# Shaping a minibinder against the allergen Tha p 1

An arginine stands out on one helix of Tha p 1, an allergen of the pine processionary moth (*Thaumetopoea pityocampa*), offering a binder both a positive charge and a long stem to lean on. All structures and changes in binding here come from computation, not experiment.

Target sequence: GETYSDKYDTIDVNEVLQSERLLKGYVECLLDKGRCTPDGKELKDTLPDALEHECSKCTEKQKSGADTVIRHLVNKRPELWKELAVKYDPENIYQERYKDRLESVKEH

Starting 90-residue binder: SSEEERRRRRRRLLRIYFRMQRLINRIIERLVNGDDGDFGDDFDDFWGDDFGDDDFDDDDFDIDNQELRFMLSHLLKRRNVVLAQLAALQ

Structure prediction before any mutation:
């Protein structure tokens, strides 16, 4: 199969995570509480498919970036994680399906 | 038409580029001169040009230089994407 577009693969998610304003902008875009930049819109449009298929169409950089973002949200911003989960995983299907991976990213 | 669609796409990309460049320039000015002036207004113009439900009052005044450098690096990479898209439309 094909992969999602790599046009934004030069984005370093760590830079976004180190800026509260950038992180807030992207999260509000994903929650439909704010405007989306073109790359944020693409993320929002892609996210449900990626959840359903375990990021099987993601590039390697996209997989690495997703892991970094999930690890950050789960450990450092659990309130944002919860809001995103309510919107994108309201029946807890993906958190249950991927529970072993999510447990492995939690800090103890 | 296909040519009209291509021209609309180019205009949209140019608007994105100039808004982004304005914010980039403001970040650089703040890093170089320590100017606390109109950063919030330029940030609002970039992210929220026509949407209205978010306030930028207190968070914009608390941005330190470390965060500004991360923002700058991010915006420069996004600018490169826009420039590549514009080049592809030539």
């Amino acid at each position: 199969g094909e992969t999602y577009s790599d046009k934004y693969d030069t984005i370093d998610v760590n830079e976004v995570l180190q800026s509260e304003r950038l992180l807030k902008g992207y999260v509000e875009c994903l929650l439909d509480k704010g405007r989306c930049t073109p790359d944020g819109k693409e993320l929002k449009d892609t996210l449900p498919d990626a959840l359903e298929h375990e990021c099987s169409k993601c590039t390697e950089k996209q997989k690495s970036g997703a892991d970094t973002v999930i690890r950050h949200l789960v450990n450092k911003r659990p309130e944002l994680w919860k809001e995103l989960a309510v919107k994108y995983d309201p029946e807890n299907i993906y958190q249950e399906r991927y529970k072993d991976r999510l447990e492995s990213v939690k800090e103890h | 038409s296909s040519e009209e669609e291509r021209r609309r796409r180019r205009r949209r990309l140019l608007r994105i580029y100039f808004r982004m460049q304005r914010l980039i320039n403001r970040i650089i000015e703040r890093l170089v001169n320590g100017d606390d002036g109109d950063f919030g207004d330029d940030f609002d113009d970039f992210w929220g040009d026509d949407f209205g439900d978010d306030d930028f009052d207190d968070d914009d005044f608390d941005i330190d230089n470390q965060e500004l450098r991360f923002m700058l690096s991010h915006l420069l990479k996004r600018r490169n994407v826009v420039l590549a898209q514009l080049a592809a439309l030539q």

That arginine is the target's Arg21. The binder meets the site around it mainly through its second and third helices. Each trial makes substitutions in the working design, the best binder so far, and is compared with it.

## What comes of asparagine in place of Phe70 and tryptophan in place of His74?

Computed binding goes far down. Phe70 lies against target Glu15 and Gln18, while His74 nestles among target Ile11, Val16, Leu22 and Tyr26, hydrogen-bonding to the tyrosine. The variant yields no reliable pose, so its contacts are unknown.

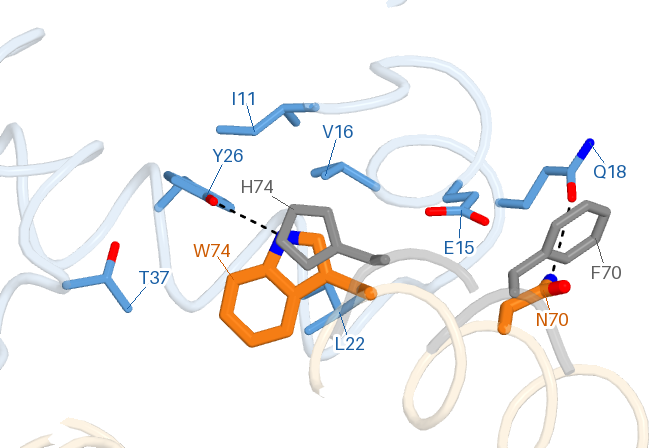
Positions 70 and 74 before (gray) and after (orange) substitution with asparagine and tryptophan, with target residues including Glu15 and Tyr26 in blue. Only one of the repeated predictions is pictured each time, with dashes for its possible hydrogen bonds; only those that persist from model to model count as bonds in the text.

## How do tyrosine in place of Asp60 and leucine in place of Met71 fare?

They rank worse. Leucine keeps methionine's contact with target Leu22, and Tyr60 gains a backbone hydrogen bond to target Arg21. However, binder Glu67 loses its salt bridge to that arginine and some packing disappears elsewhere, which may outweigh the addition.

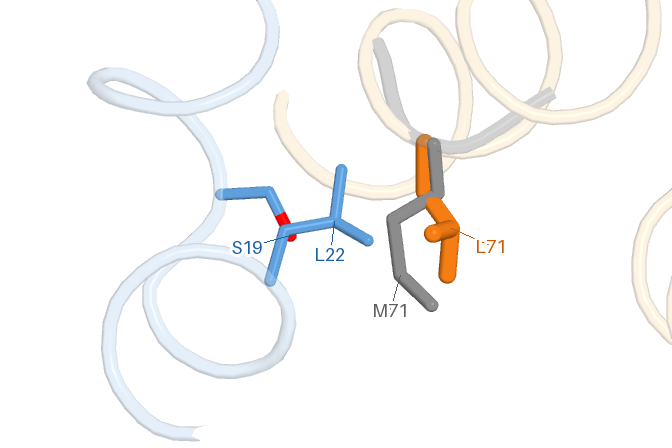
Leucine in place of Met71, beside target Ser19 and Leu22.

## What about phenylalanine in place of Trp47 and leucine in place of Arg78?

The pair brings a predicted gain and enters the working design. Phe47 keeps tryptophan's contacts with target Gly25, Tyr26 and Thr37, and adds target Leu22 and a backbone hydrogen bond with target Arg35. Leu78 gives up a salt bridge to target Asp39 but rests against it and target Tyr8 and Thr37. Smaller nonpolar side chains may fit more snugly, though neither substitution is tested alone.

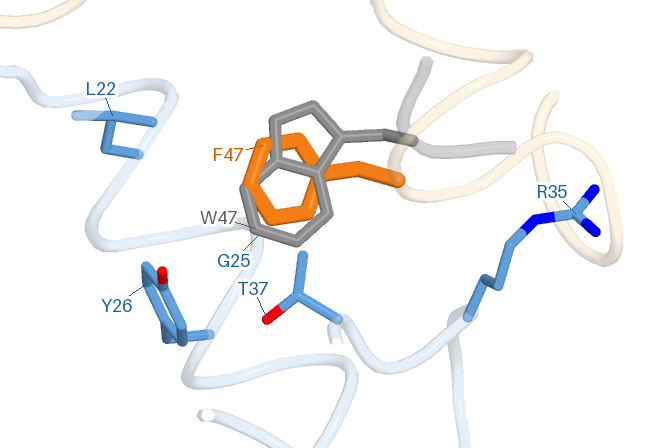
Phenylalanine in place of Trp47, with target Leu22, Gly25, Tyr26, Arg35 and Thr37.

## What follows from valine in place of Gly37, aspartate in place of Gly40 and valine in place of Ile63?

Computed binding goes up slightly, and all three are kept. Binder Asp40 and Asp44 gain salt bridges to target Arg21, while binder Glu67 loses its own. Neither valine touches the target steadily, so the extra charge pairing is a plausible cause.

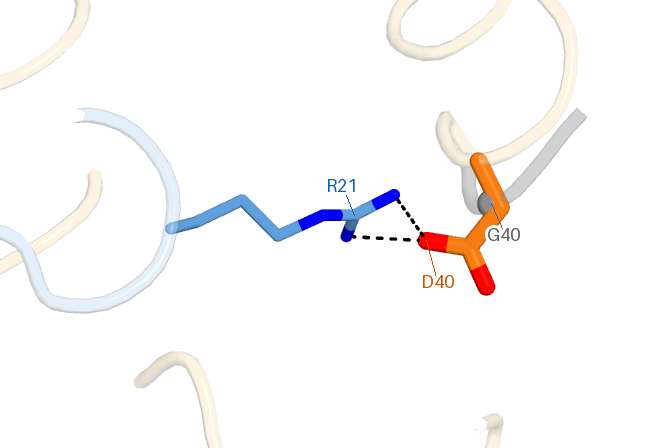
Aspartate in place of Gly40, with target Arg21.

## How about aspartate in place of Glu67, glutamine in place of Leu78 and histidine in place of Val81?

The predicted loss is large. The shorter Asp67 still reaches target Ser19 and Glu20 but misses the backbone of target Arg21. Gln78 hydrogen-bonds to target Asp39 yet leaves target Tyr8, and His81 adds hydrogen bonds to target Lys7 and Thr10. These new bonds may not repay the cost of removing polar groups from water.

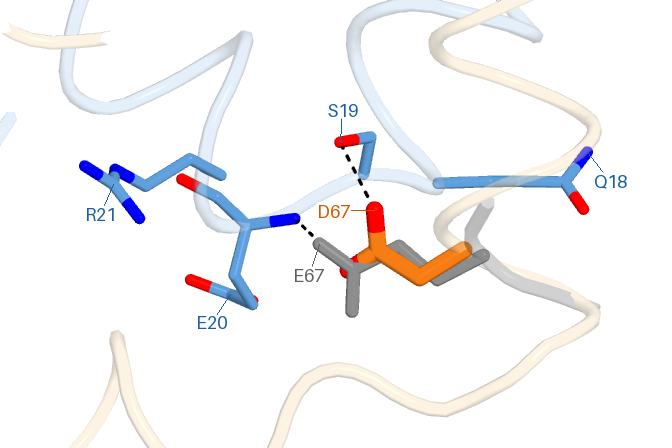
Aspartate in place of Glu67, with target Ser19, Glu20 and Arg21.

## What do glutamate in place of Asp49 and glutamine in place of Glu67 do?

They are predicted to diminish binding. Position 49 only grazes the target either way. Gln67 keeps the hydrogen bond to the backbone of target Glu20 but drops those to target Ser19 and Arg21. A carboxylate probably suits this helix start, where backbone NH groups are typically exposed.

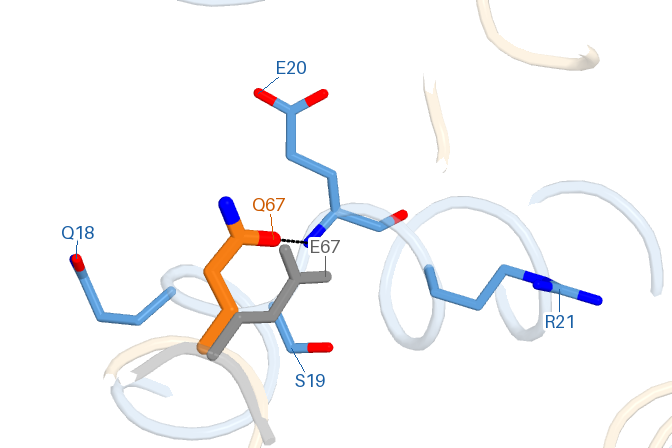
Glutamine in place of Glu67, near target Ser19, Glu20 and Arg21.

## What happens with serine in place of Phe46, tryptophan in place of Asp50 and serine in place of Glu67?

The design ranks far worse, and no dependable pose emerges. The original side chains supply packing against target Thr37, a salt bridge to target Arg35 and hydrogen bonds around target Ser19, respectively. Removing all three may leave too few anchors.

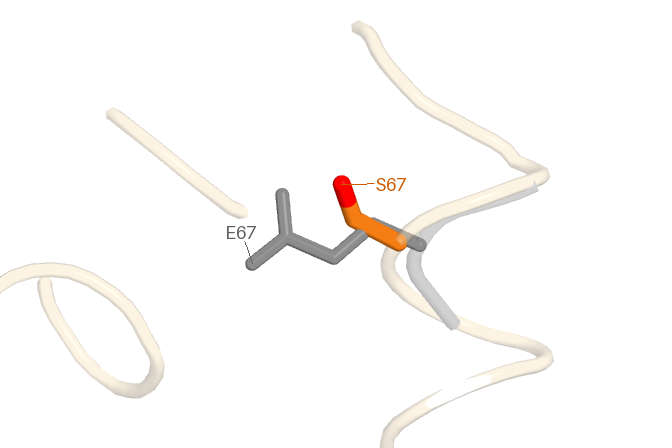
Serine in place of Glu67, with the old binder overlaid on the new pose.

## Where do glutamine in place of Asp57 and valine in place of Leu78 lead?

Computed binding stays about level, and the working design is unchanged. Position 57 has no steady target contact in either form. Val78 stays against target Asp39 and exchanges target Tyr8 for Ile11, suggesting that another compact nonpolar residue can serve here.

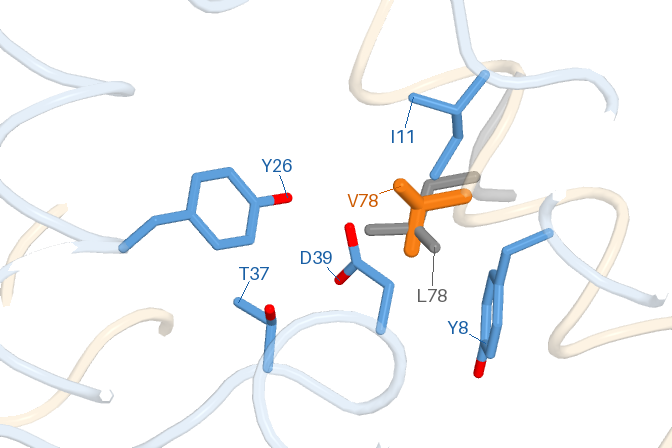
Valine in place of Leu78, with target Tyr8, Ile11 and Asp39.

## What about aspartate in place of Gly48, tyrosine in place of Leu78 and leucine in place of Val82?

This is a poorer predicted binder. Asp48 gains a salt bridge to target Arg35, Tyr78 adds packing and hydrogen bonds around target Asp39, and position 82 loses only a faint touch on target Pro38. Binder Phe47 parts from target Leu22, but the contacts do not clearly explain the result.

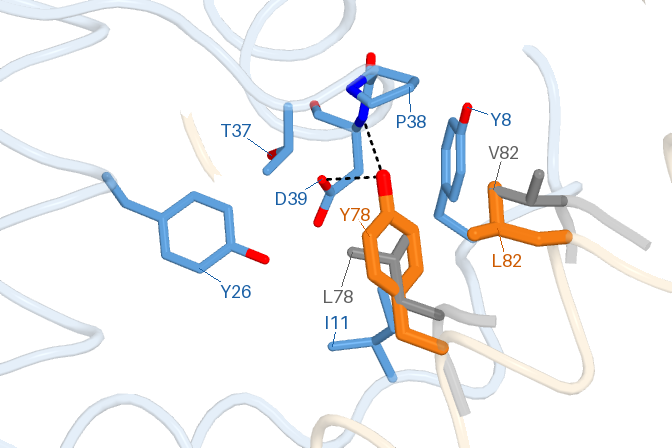
Tyrosine in place of Leu78 and leucine in place of Val82, near target Tyr8, Pro38 and Asp39.

## How do arginine in place of Glu4, aspartate in place of Phe43 and glutamate in place of His74 fare?

Computed binding drops steeply, with no trustworthy pose. Glu4 has no steady target contact, but Phe43 and His74 both press against target Leu22. Carboxylates probably sit poorly on this nonpolar patch.

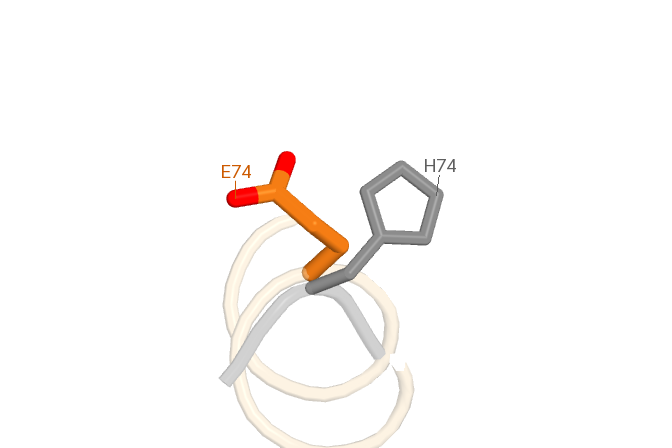
Glutamate in place of His74, with the old binder superimposed on the new pose.

## What comes of isoleucine in place of Leu78 and aspartate in place of Gln85?

A slight predicted gain carries both into the working design. Ile78 trades target Tyr8 for Ile11 while staying against target Asp39. Position 85 swaps a hydrogen bond to target Tyr8 for a salt bridge with target Lys7. Either could be responsible.

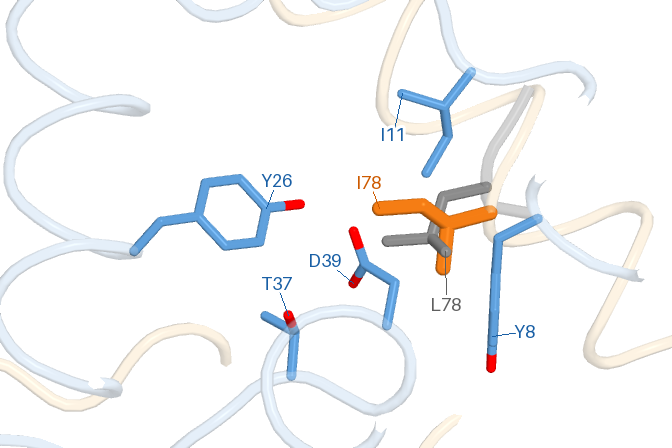
Isoleucine in place of Leu78, with target Tyr8, Ile11 and Asp39.

## What follows from aspartate in place of Phe47, glycine in place of Val63 and aspartate in place of Glu67?

They rank far worse. Asp47 abandons the ring's contacts with target Leu22, Gly25, Tyr26 and Thr37, and the pose shifts. Asp67 gains a salt bridge to target Arg21 but loses the hydrogen bonds to the target backbone, while position 63 remains peripheral. The missing aromatic packing is a likely contributor.

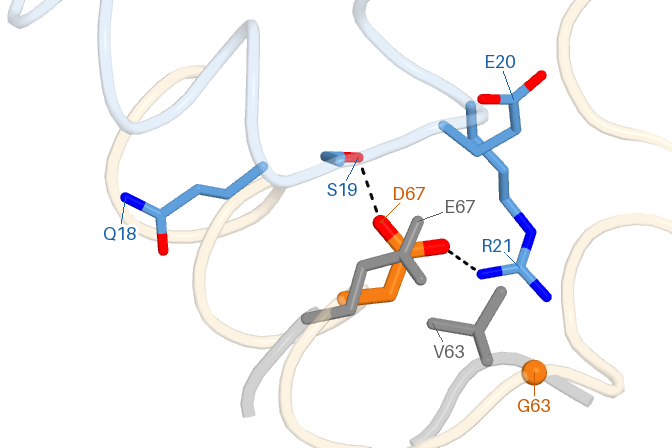
Aspartate in place of Glu67 and glycine in place of Val63, with target Ser19, Glu20 and Arg21.

## How about glycine in place of Asp40, arginine in place of Ile78 and glutamine in place of Asp85?

Restoring these starting residues causes a large predicted loss. Positions 40 and 85 lose their salt bridges to target Arg21 and Lys7, and the binder shifts. Arg78 pairs with target Asp39 but leaves target Ile11, apparently too little compensation.

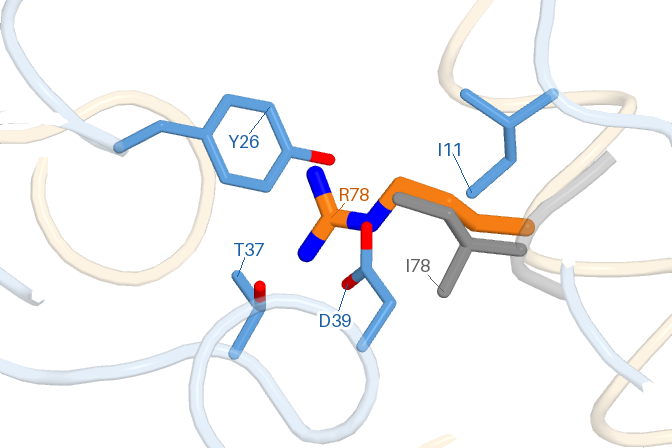
Arginine in place of Ile78, with target Ile11, Thr37 and Asp39.

## What do glycine in place of Asp40 and methionine in place of Val63 do?

Computed binding goes down. Position 63 merely brushes target Arg21 either way, whereas Gly40 forfeits a salt bridge to it. This again suggests that the aspartate helps, through its charge or because glycine loosens the second helix.

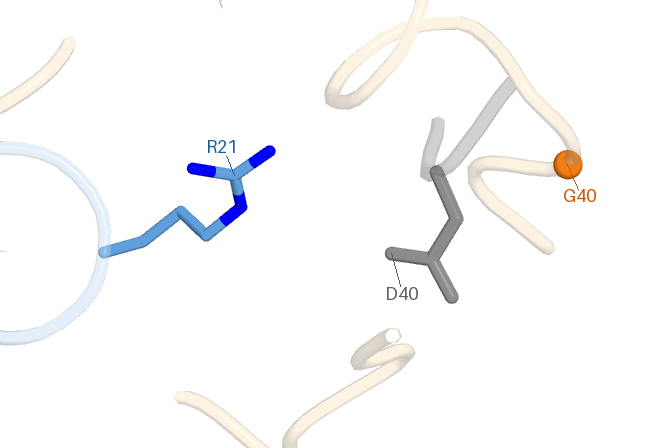
Glycine in place of Asp40, with target Arg21.

## What happens with phenylalanine in place of both His74 and Ile78?

The result is a far poorer predicted binder. Phe74 keeps histidine's packing partners but cannot hydrogen-bond to target Tyr26. Phe78 spreads onto target Tyr8, Thr37 and Pro38, while binder Asp40 loses its salt bridge to target Arg21. Lost polar bonds or crowding could each contribute.

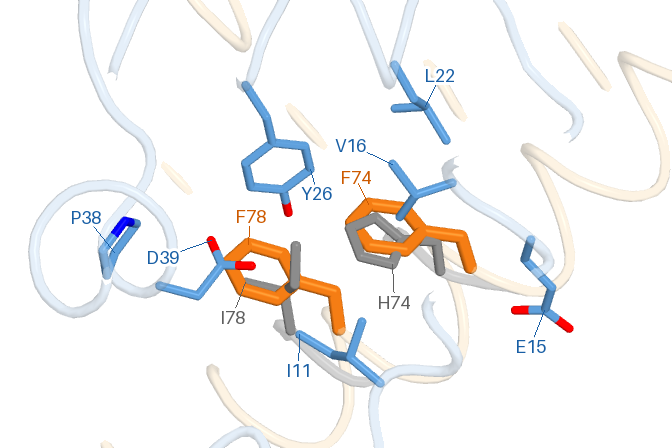
Phenylalanine in place of His74 and Ile78, with target Ile11, Tyr26, Pro38 and Asp39.

## What does this target want from a binder?

The best design ranks far better than the start. It carries Val37, Asp40, Phe47, Val63, Ile78 and Asp85.

Final sequence: SSEEERRRRRRRLLRIYFRMQRLINRIIERLVNGDDVDFDDDFDDFFGDDFGDDDFDDDDFDVDNQELRFMLSHLLKIRNVVLADLAALQ

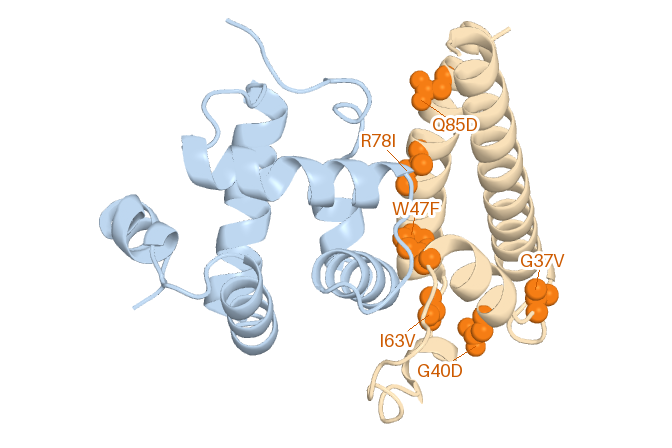
The final complex, with the target pale blue, the binder pale orange and side chains that differ from the start as orange spheres.

Because substitutions come in groups, preferences at single positions are inferences. The predictions favor phenylalanines at binder positions 43, 46 and 47, covering target Leu22, Tyr26 and Thr37. On the binder's third helix, they favor keeping Phe70 and Met71, with His74 to both pack against and hydrogen-bond to target Tyr26, and a compact aliphatic residue at 78.

Around this core, they favor acids on the binder: Glu67 to reach target Ser19 and the adjoining backbone, Asp40 facing target Arg21, and perhaps Asp85 facing target Lys7. They disfavor charges in the aromatic patch, replacing His74, shortening or neutralizing Glu67, and polar or aromatic residues at 78, even when these add contacts.